A helical protein surface that mixes exposed nonpolar side chains with polar and charged ones poses a chemical problem: a binder must cover the greasy parts while compensating the polar groups for the water they lose. The target here is a BON domain-containing protein from Pseudomonadota, and the binder is a three-helix miniprotein of 71 residues.

Target sequence: MRKIKVAATAAILTTSTLVMAASQGMSPHSSVLEQCASALTTMDIQARLWMANEIPAHRISVTTNGRVVTLAGEVSSKTAQDKAIRIATLARDVDRVIDNLQVTSL

Starting binder: SAFVDALRRILARAARGEITPEEAEEEFDDVMKDFRREYRREGRRPSREEYREVVRRIRRDFRRILRLLLA

This is the structural model for those sequences.
């Protein structure tokens, strides 16, 4: 029962479609789909930060709520801060990035 | 990213019943090994602390999705 419905949803699972529908309250499964979409966006940004040079990915917390991403924690320089914001801003299905990063000597 | 797309495909197959949750975890581990290998090929030196923490966060989110899709 649940597997059948989720399997059909999983076949068309895209972050942007799920987040948009859930944010507007148009889908009867918006809570589950929104949580999956948010988690996928978080994982994508976390992986992209880790692949980037000179970003201390383990010291940056990534939180996604709908199409809004919050970056919090510490970076080693203004350049790293700007790069982290750009990475999150350019990710799929992100409308806004909230910058709560602090520049510190790491 | 290609990494997240690989994880998405594992979750979709688990949701369709094509693999068990245990098989999904094994495939996740394989994807993480490939990701680490790509990271090293790019000439970067992975911190053990950074690798462990980032993998832990991604695994947590992966398991959360798996539970949501299969529960």
């Amino acid at each position: 029962m649940r597997k059948i419905k989720v399997a059909a949803t999983a076949a068309i699972l895209t972050t942007s479609t799920l987040v948009m529908a859930a944010s507007q309250g148009m889908s009867p499964h918006s809570s589950v789909l929104e949580q999956c979409a948010s988690a996928l966006t978080t994982m994508d940004i976390q992986a992209r930060l880790w692949m980037a040079n000179e970003i201390p990915a383990h010291r940056i917390s990534v939180t996604t709520n709908g199409r809004v991403v919050t970056l919090a924690g510490e970076v080693s320089s203004k350049t790293a801060q700007d790069k982290a914001i750009r990475i999150a801003t350019l990710a799929r299905d992100v409308d806004r990035v909230i910058d709560n990063l602090q520049v510190t000597s790491l | 990213s290609a990494f997240v797309d690989a994880l998405r495909r594992i979750l979709a197959r688990a949701a369709r019943g094509e693999i068990t949750p245990e098989e999904a975890e094994e495939e996740f581990d394989d994807v993480m090994k490939d990701f680490r290998r790509e990271y090293r090929r790019e000439g970067r030196r992975p911190s053990r602390e950074e690798y462990r923490e980032v993998v832990r966060r991604i695994r947590r989110d992966f398991r959360r999705i798996l539970r949501l899709l299969l529960a």

At the outset, the binder's first helix lies by target Leu40, Asp44 and Ala47, its second covers Trp50 and Met51, and its third runs from His58 past Met43 to Cys36. All structures and outcomes are computer predictions, not measurements. Each round mutates the parent sequence, the best design so far, and is compared with it.

## Round 1

Q: What does R57S, in the binder's third helix, do?

A: Predicted affinity falls. Binder Arg57 hydrogen-bonds to target Gln46 and the backbone of His58 and Ile60, whereas serine only grazes Gln46. It is probably too short to bridge these groups.

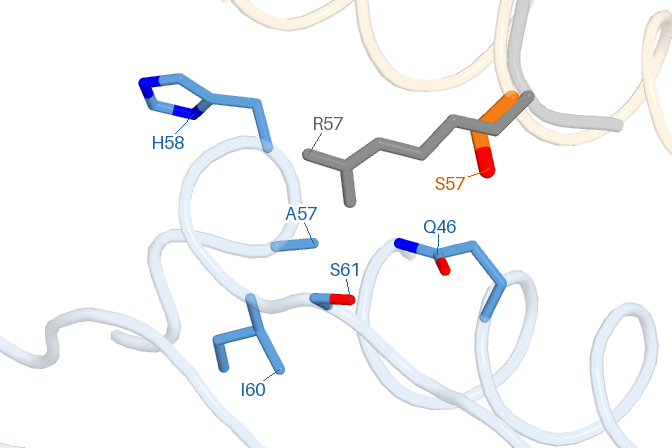
R57S near target Gln46, His58 and Ile60, with the old side chain gray, the new one orange and target residues blue. Here and below, any dashes link polar atoms that lie close in one sampled model; the text counts only contacts that most of the models share.

## Round 2

Q: How do A15R, Y39R and R57T fare together?

A: The variant is a poorer predicted binder. In the second helix, binder Arg39 trades tyrosine's packing against target Trp50 for hydrogen bonds to its backbone and Asn53. Binder Thr57 rests against target Gln46 without arginine's hydrogen bonds, and Arg15, in the first helix, finds no lasting partner. Losing Arg57 may again contribute, though the effects cannot be separated.

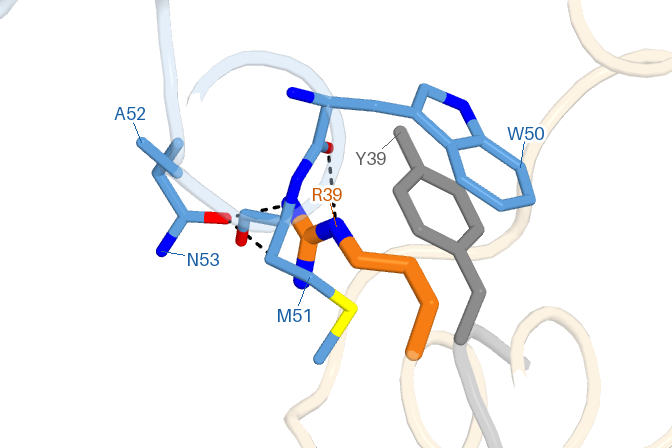
Y39R beside target Trp50, Met51 and Asn53.

## Round 3

Q: What follows from the charge reversal D61R in the third helix?

A: It is predicted to be very damaging. Binder Asp61 lies against target Met43, and with arginine there the complex cannot be modelled reliably. Extra length or positive charge could be responsible.

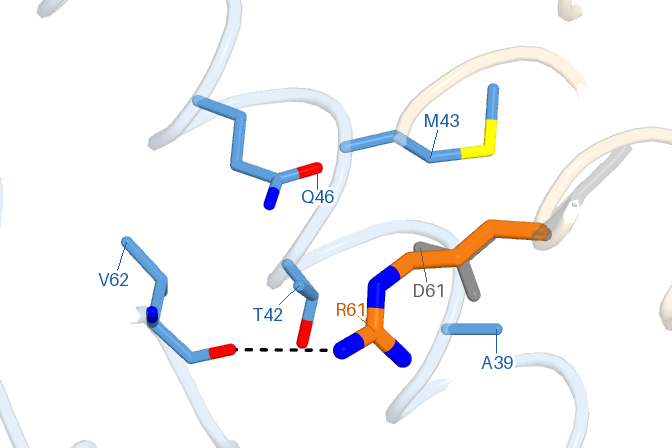
D61R near target Thr42, Met43 and Gln46.

## Round 4

Q: Do R16K, E50R and L68R change predicted binding?

A: Predicted binding is greatly reduced. Binder Arg50 keeps glutamate's contact with target Trp50 but loses His58, as do binder Glu53 and Arg57. Further along the third helix, Arg68 hydrogen-bonds to target Gln35, giving up leucine's packing against Gln35 and Cys36. Binder Lys16 stays clear of the target. Weakening both ends of the third helix may explain the result.

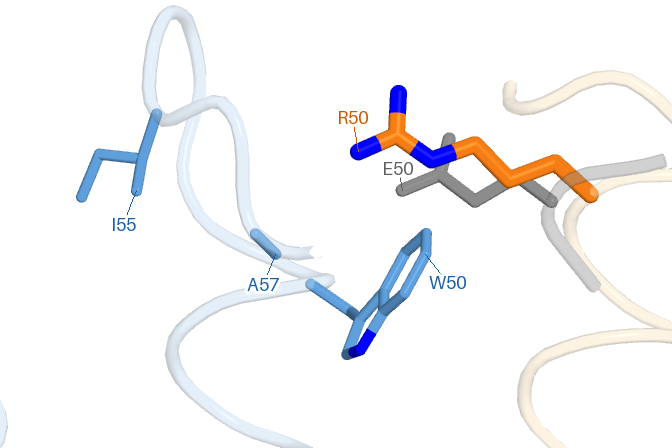
E50R near target Trp50, Ile55 and Ala57, with the old binder overlaid on the new pose.

## Round 5

Q: What comes of L7N, F62V and A71L?

A: Predicted affinity falls sharply, and no dependable binding arrangement emerges. Binder Leu7 and Phe62 only brush target Met43 in the parent, and terminal Ala71 is peripheral, so contacts explain little. Replacing two large nonpolar residues may disturb the binder's own core.

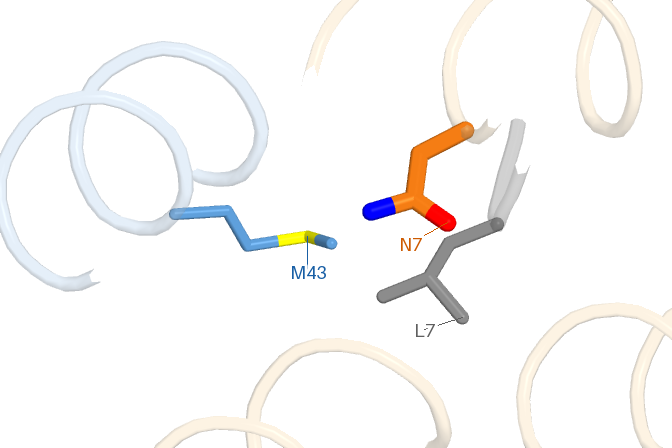
L7N beside target Met43.

## Round 6

Q: What is the effect of E50M, R57F and A71R?

A: The combination is expected to hurt badly. Binder Met50 retains target Trp50 but lets go of His58. Binder Phe57 leans on target Gln46, but its ring cannot supply arginine's hydrogen bonds, and Arg71 engages nothing consistently. Lost contact around target His58 is a plausible contributor.

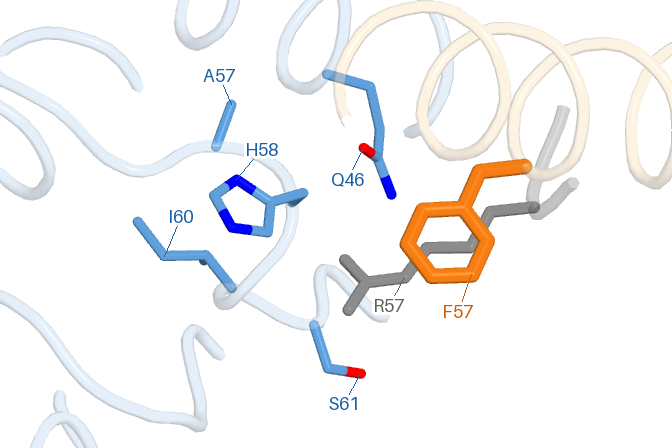
R57F near target Gln46, His58 and Ile60.

## Round 7

Q: How does the binder respond to F35P, R44S and E50L?

A: It becomes a far poorer predicted binder. In the second helix, Phe35 covers target Ala47, Trp50 and Met51; proline loses these contacts and tends to break helices. In the following loop, Ser44 lacks arginine's hydrogen bond to the backbone of target Met51, while binder Leu50 keeps His58 but loses Trp50. Together they probably uncover this nonpolar patch.

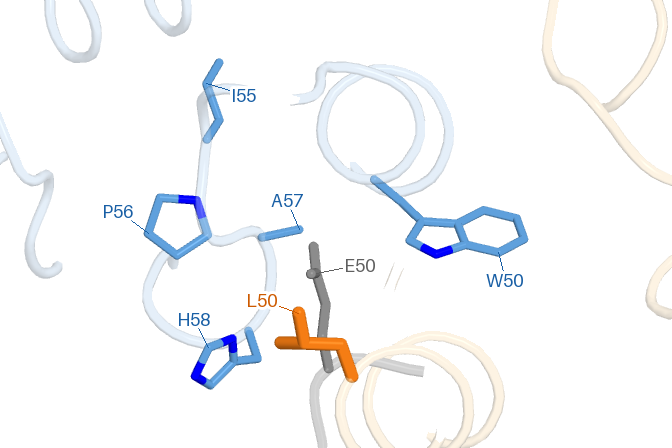
E50L near target Trp50, Ala57 and His58.

## Round 8

Q: What about F35W, R44L and F62I?

A: Predicted binding is severely reduced, with no trustworthy placement on the target. Tryptophan may be too bulky at binder position 35, Leu44 cannot donate arginine's side-chain hydrogen bond, and Ile62 may alter the core. Any of these could be responsible.

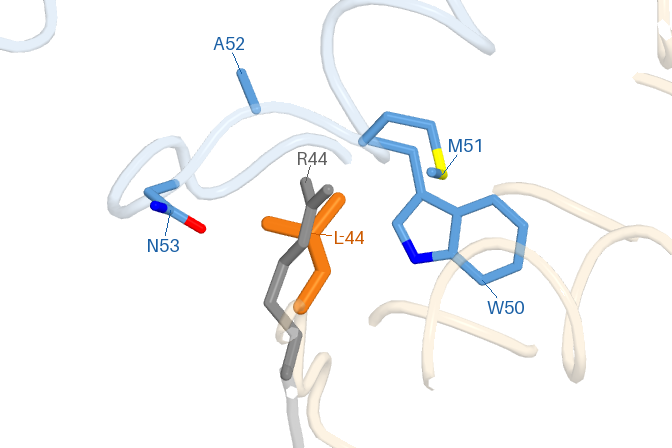
R44L near target Met51 and Asn53, with the variant overlaid on the earlier design's pose.

## Round 9

Q: What does D61Y do by itself?

A: Predicted affinity drops steeply. Binder Tyr61 reaches target Ala39 and Thr42 as well as Met43, while binder Ile58 loses target Gln46. The broader contact does not explain the drop. As with arginine, added bulk or the missing negative charge may matter.

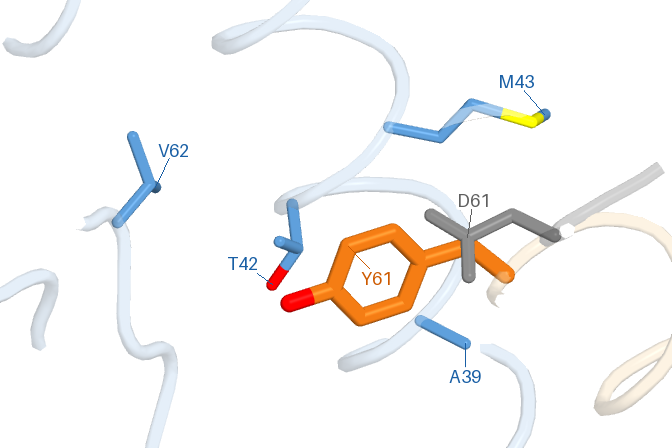
D61Y beside target Ala39, Thr42 and Met43.

## Round 10

Q: How does V4R, in the first helix, fare?

A: Predicted binding is improved. Binder Val4 simply rests against target Asp44. Arginine keeps that contact, lies along Leu40, hydrogen-bonds to its backbone and to Thr41, and forms a salt bridge with Asp93. Reaching these partners apparently outweighs the like charge of nearby target Arg92. V4R joins the parent sequence.

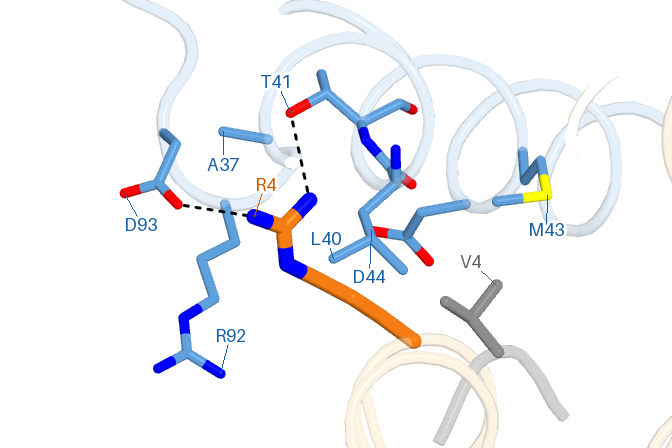
V4R among target Leu40, Thr41, Asp44, Arg92 and Asp93.

## Round 11

Q: What happens with L69Y, near the binder's C-terminus?

A: It is expected to hurt. Binder Leu69 now only skims the target, whereas tyrosine settles against Val32 and Cys36. Elsewhere, binder Arg44 loses packing with target Met51 and Ala52, and binder Arg57 with Gln46. The ring may gain local contact at the expense of fit further away.

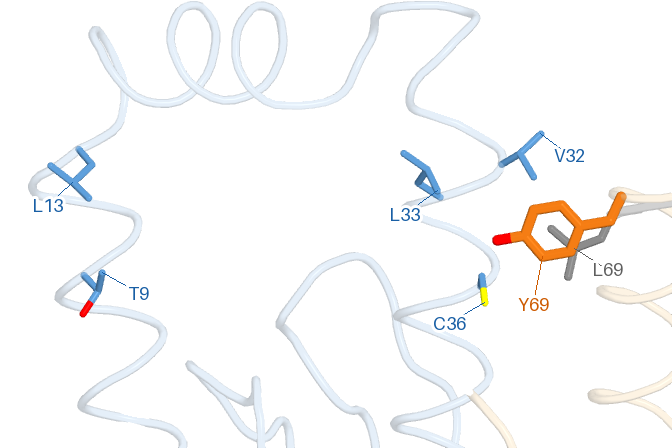
L69Y beside target Val32 and Cys36.

## Round 12

Q: What do F3Y, Y39R and D61Y do in combination?

A: The result is a much poorer predicted binder. Binder Tyr3 loses phenylalanine's contact with target Ala47. Binder Arg39 and Tyr61 hydrogen-bond to the backbone of target Trp50 and Val62, respectively, but binder Glu38 and Arg44 release Met51. Given round 9, D61Y is a suspect, though it is not isolated here.

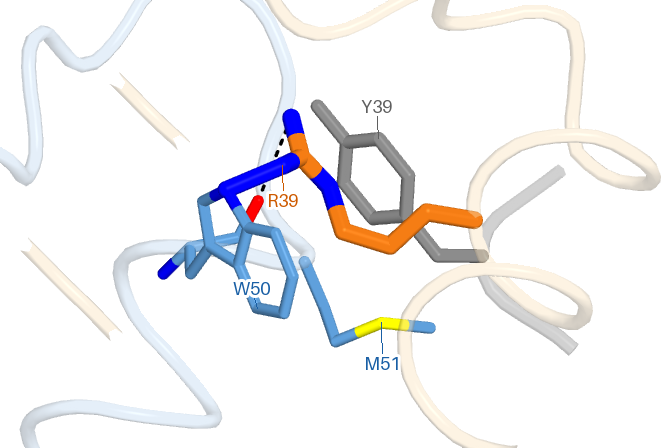
Y39R beside target Trp50 and Met51.

## Round 13

Q: Where do R4T, A15R and L68R lead?

A: They are predicted to be highly damaging. Binder Thr4 hydrogen-bonds to target Asp44 but loses arginine's links to Leu40, Thr41 and Asp93. Binder Arg15 and Arg68 make only glancing contacts, and the binder moves on the target. Undoing the gain of round 10 probably accounts for part of this.

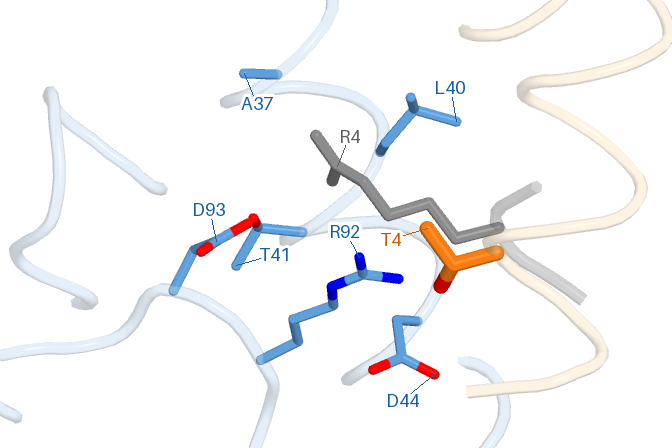
R4T near target Leu40, Thr41, Asp44 and Asp93.

## Round 14

Q: How does the third helix take R57V, L68R and L69E?

A: Predicted affinity falls a long way. Binder Val57 cannot hydrogen-bond to the backbone of target His58 and Ile60. Binder Arg68 bonds to target Gln35 and Glu69 meets Val32, but the binder repositions, and its Phe35 and Tyr51 leave target Trp50. The new contacts seem poor compensation.

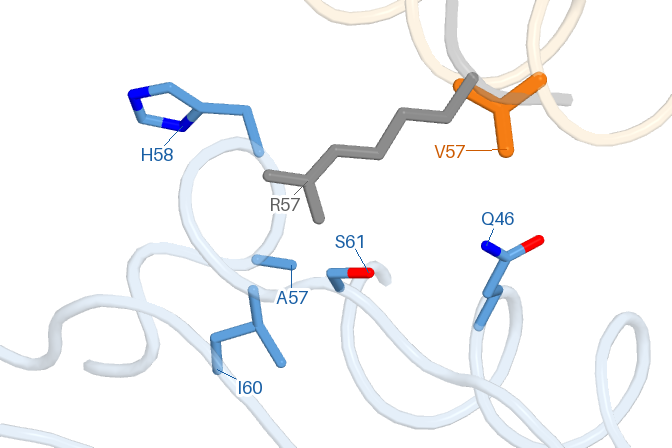
R57V near target Gln46, His58 and Ile60.

## Round 15

Q: What does D61Y do alone, now that the parent carries Arg4?

A: Predicted binding is again greatly reduced. Binder Tyr61 adds target Thr42 to aspartate's contact with Met43, but the binder sits differently, losing packing at target Gln46, Trp50 and Met51. The ring may push the helix out of its seat.

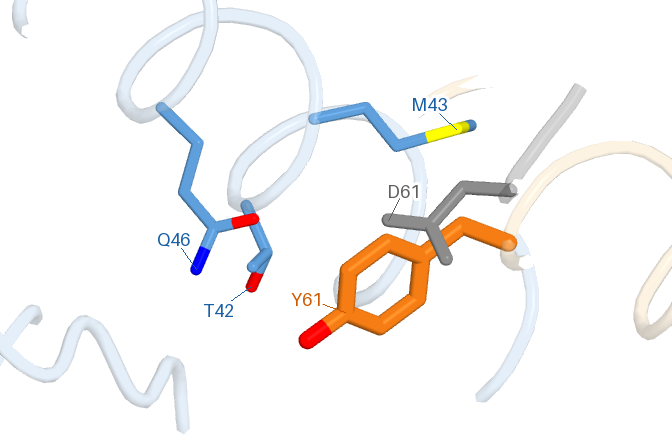
D61Y beside target Thr42, Met43 and Gln46.

## Round 16

Q: What is the outcome of V54F, I58Q and R64Y, all in the third helix?

A: The set is predicted to be advantageous. Binder Val54 touches target Trp50 and Ala57, whereas phenylalanine spans Gln46, Ala47 and Trp50. Binder Gln58 gives up isoleucine's packing with target Gln46 and Ala47 but stays against Met43 and hydrogen-bonds to its backbone. Binder Tyr64 preserves arginine's hydrogen bond to target Gln35 and adds contact with Ala39.

The binder resettles, with its Glu50 hydrogen-bonding to target His58 and its Arg44 to Asn53. The mutations may complement one another, with Phe54 covering surface that Ile58 vacates. All three enter the parent sequence.

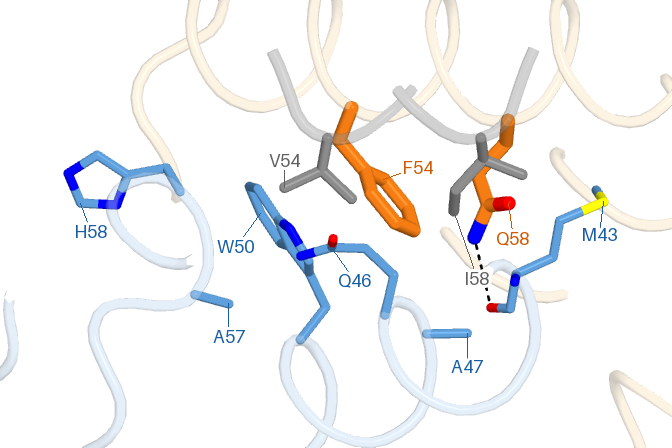
V54F and I58Q near target Met43, Gln46, Ala47 and Trp50.

## Round 17

Q: How does D61Y behave in this remodelled helix?

A: Predicted affinity falls. Binder Tyr61 spreads over target Ala39, Thr42 and Met43, while binder Arg44 loses its hydrogen bond to Asn53. With the same direction of change in three backgrounds, this position appears to favor the small acidic side chain.

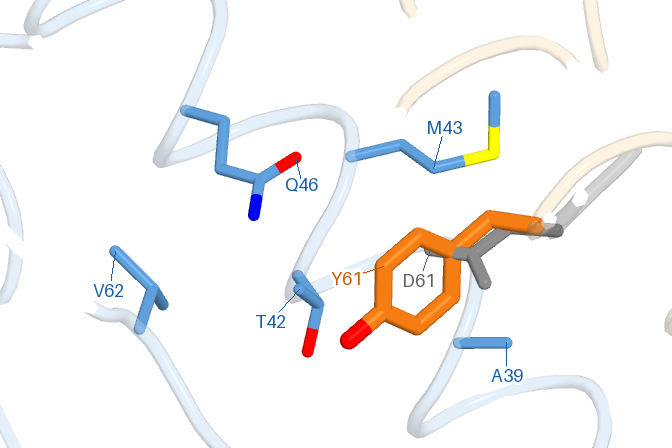
D61Y against target Ala39, Thr42 and Met43.

## Round 18

Q: What does the isomeric swap L69I do?

A: Predicted binding is essentially unchanged. Binder Leu69 has no persistent target contact in this parent, and isoleucine merely grazes target Cys36. A swap of equal size at the rim probably disturbs little. The parent keeps leucine.

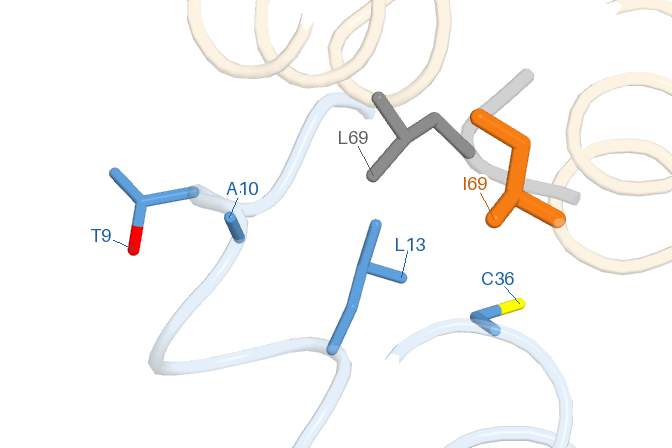
L69I near target Leu13 and Cys36.

## Round 19

Q: What happens when F54V restores the original valine?

A: The reversion is expected to hurt. Binder Val54 keeps target Trp50 but cannot reach Gln46 and Ala47, and binder Glu50 loses its hydrogen bond to His58. This isolates a contribution from Phe54 in this background, while those of Gln58 and Tyr64 remain unresolved.

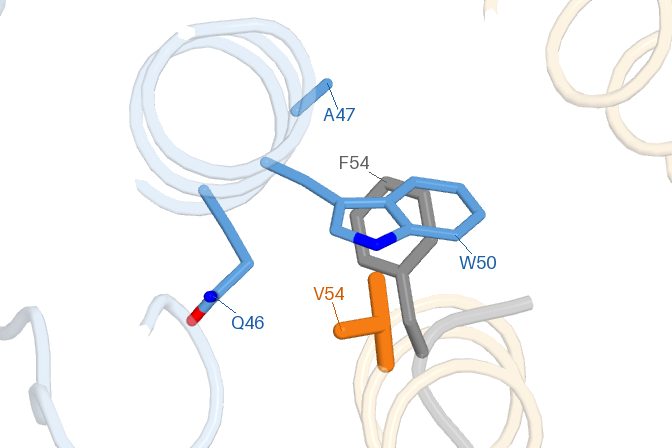
F54V beside target Gln46, Ala47 and Trp50.

## What the predictions favor

The best design comes from round 16 and carries V4R, V54F, I58Q and R64Y. It is a far better predicted binder than the start, with a confidently modelled interface.

Final binder: SAFRDALRRILARAARGEITPEEAEEEFDDVMKDFRREYRREGRRPSREEYREFVRRQRRDFRYILRLLLA

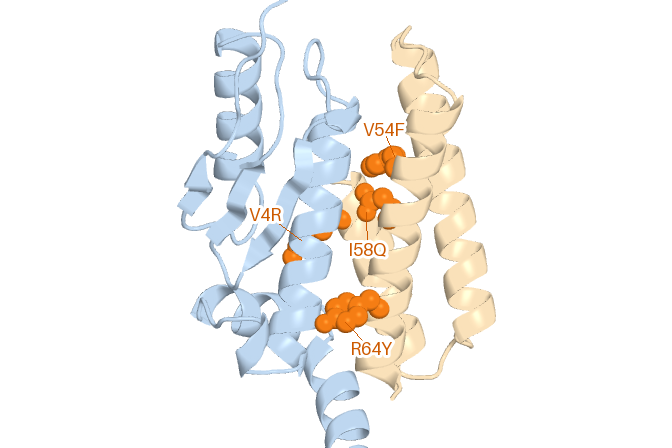
The final complex, with the target pale blue, the binder pale orange and side chains that differ from the start as orange spheres.

The predictions favor aromatic cover for target Ala47, Trp50 and Met51, supplied by binder Phe3, Phe35, Tyr39, Tyr51 and Phe54. They also favor a long, positive side chain at binder position 4, able to lie along target Leu40 and reach Asp93. Arg4 and Phe54 have the clearest support, since each is tested alone.

Around these, binder Leu7, Ile65 and Leu68 give nonpolar cover to the stretch from target Gln35 to Met43, and binder Arg44, Glu50, Gln58 and Tyr64 supply hydrogen bonds, although none is tested singly. Arginine at binder position 57 is favored in the starting design, but it is not among the final design's steady contacts.

The predictions argue against tyrosine or arginine in place of binder Asp61, opposite target Met43, and against tyrosine at position 69. Replacing binder Phe35 or putting arginine at 68 also looks risky, though only in combination with other mutations. An added contact seems worthwhile on this target only when the binder as a whole stays well seated.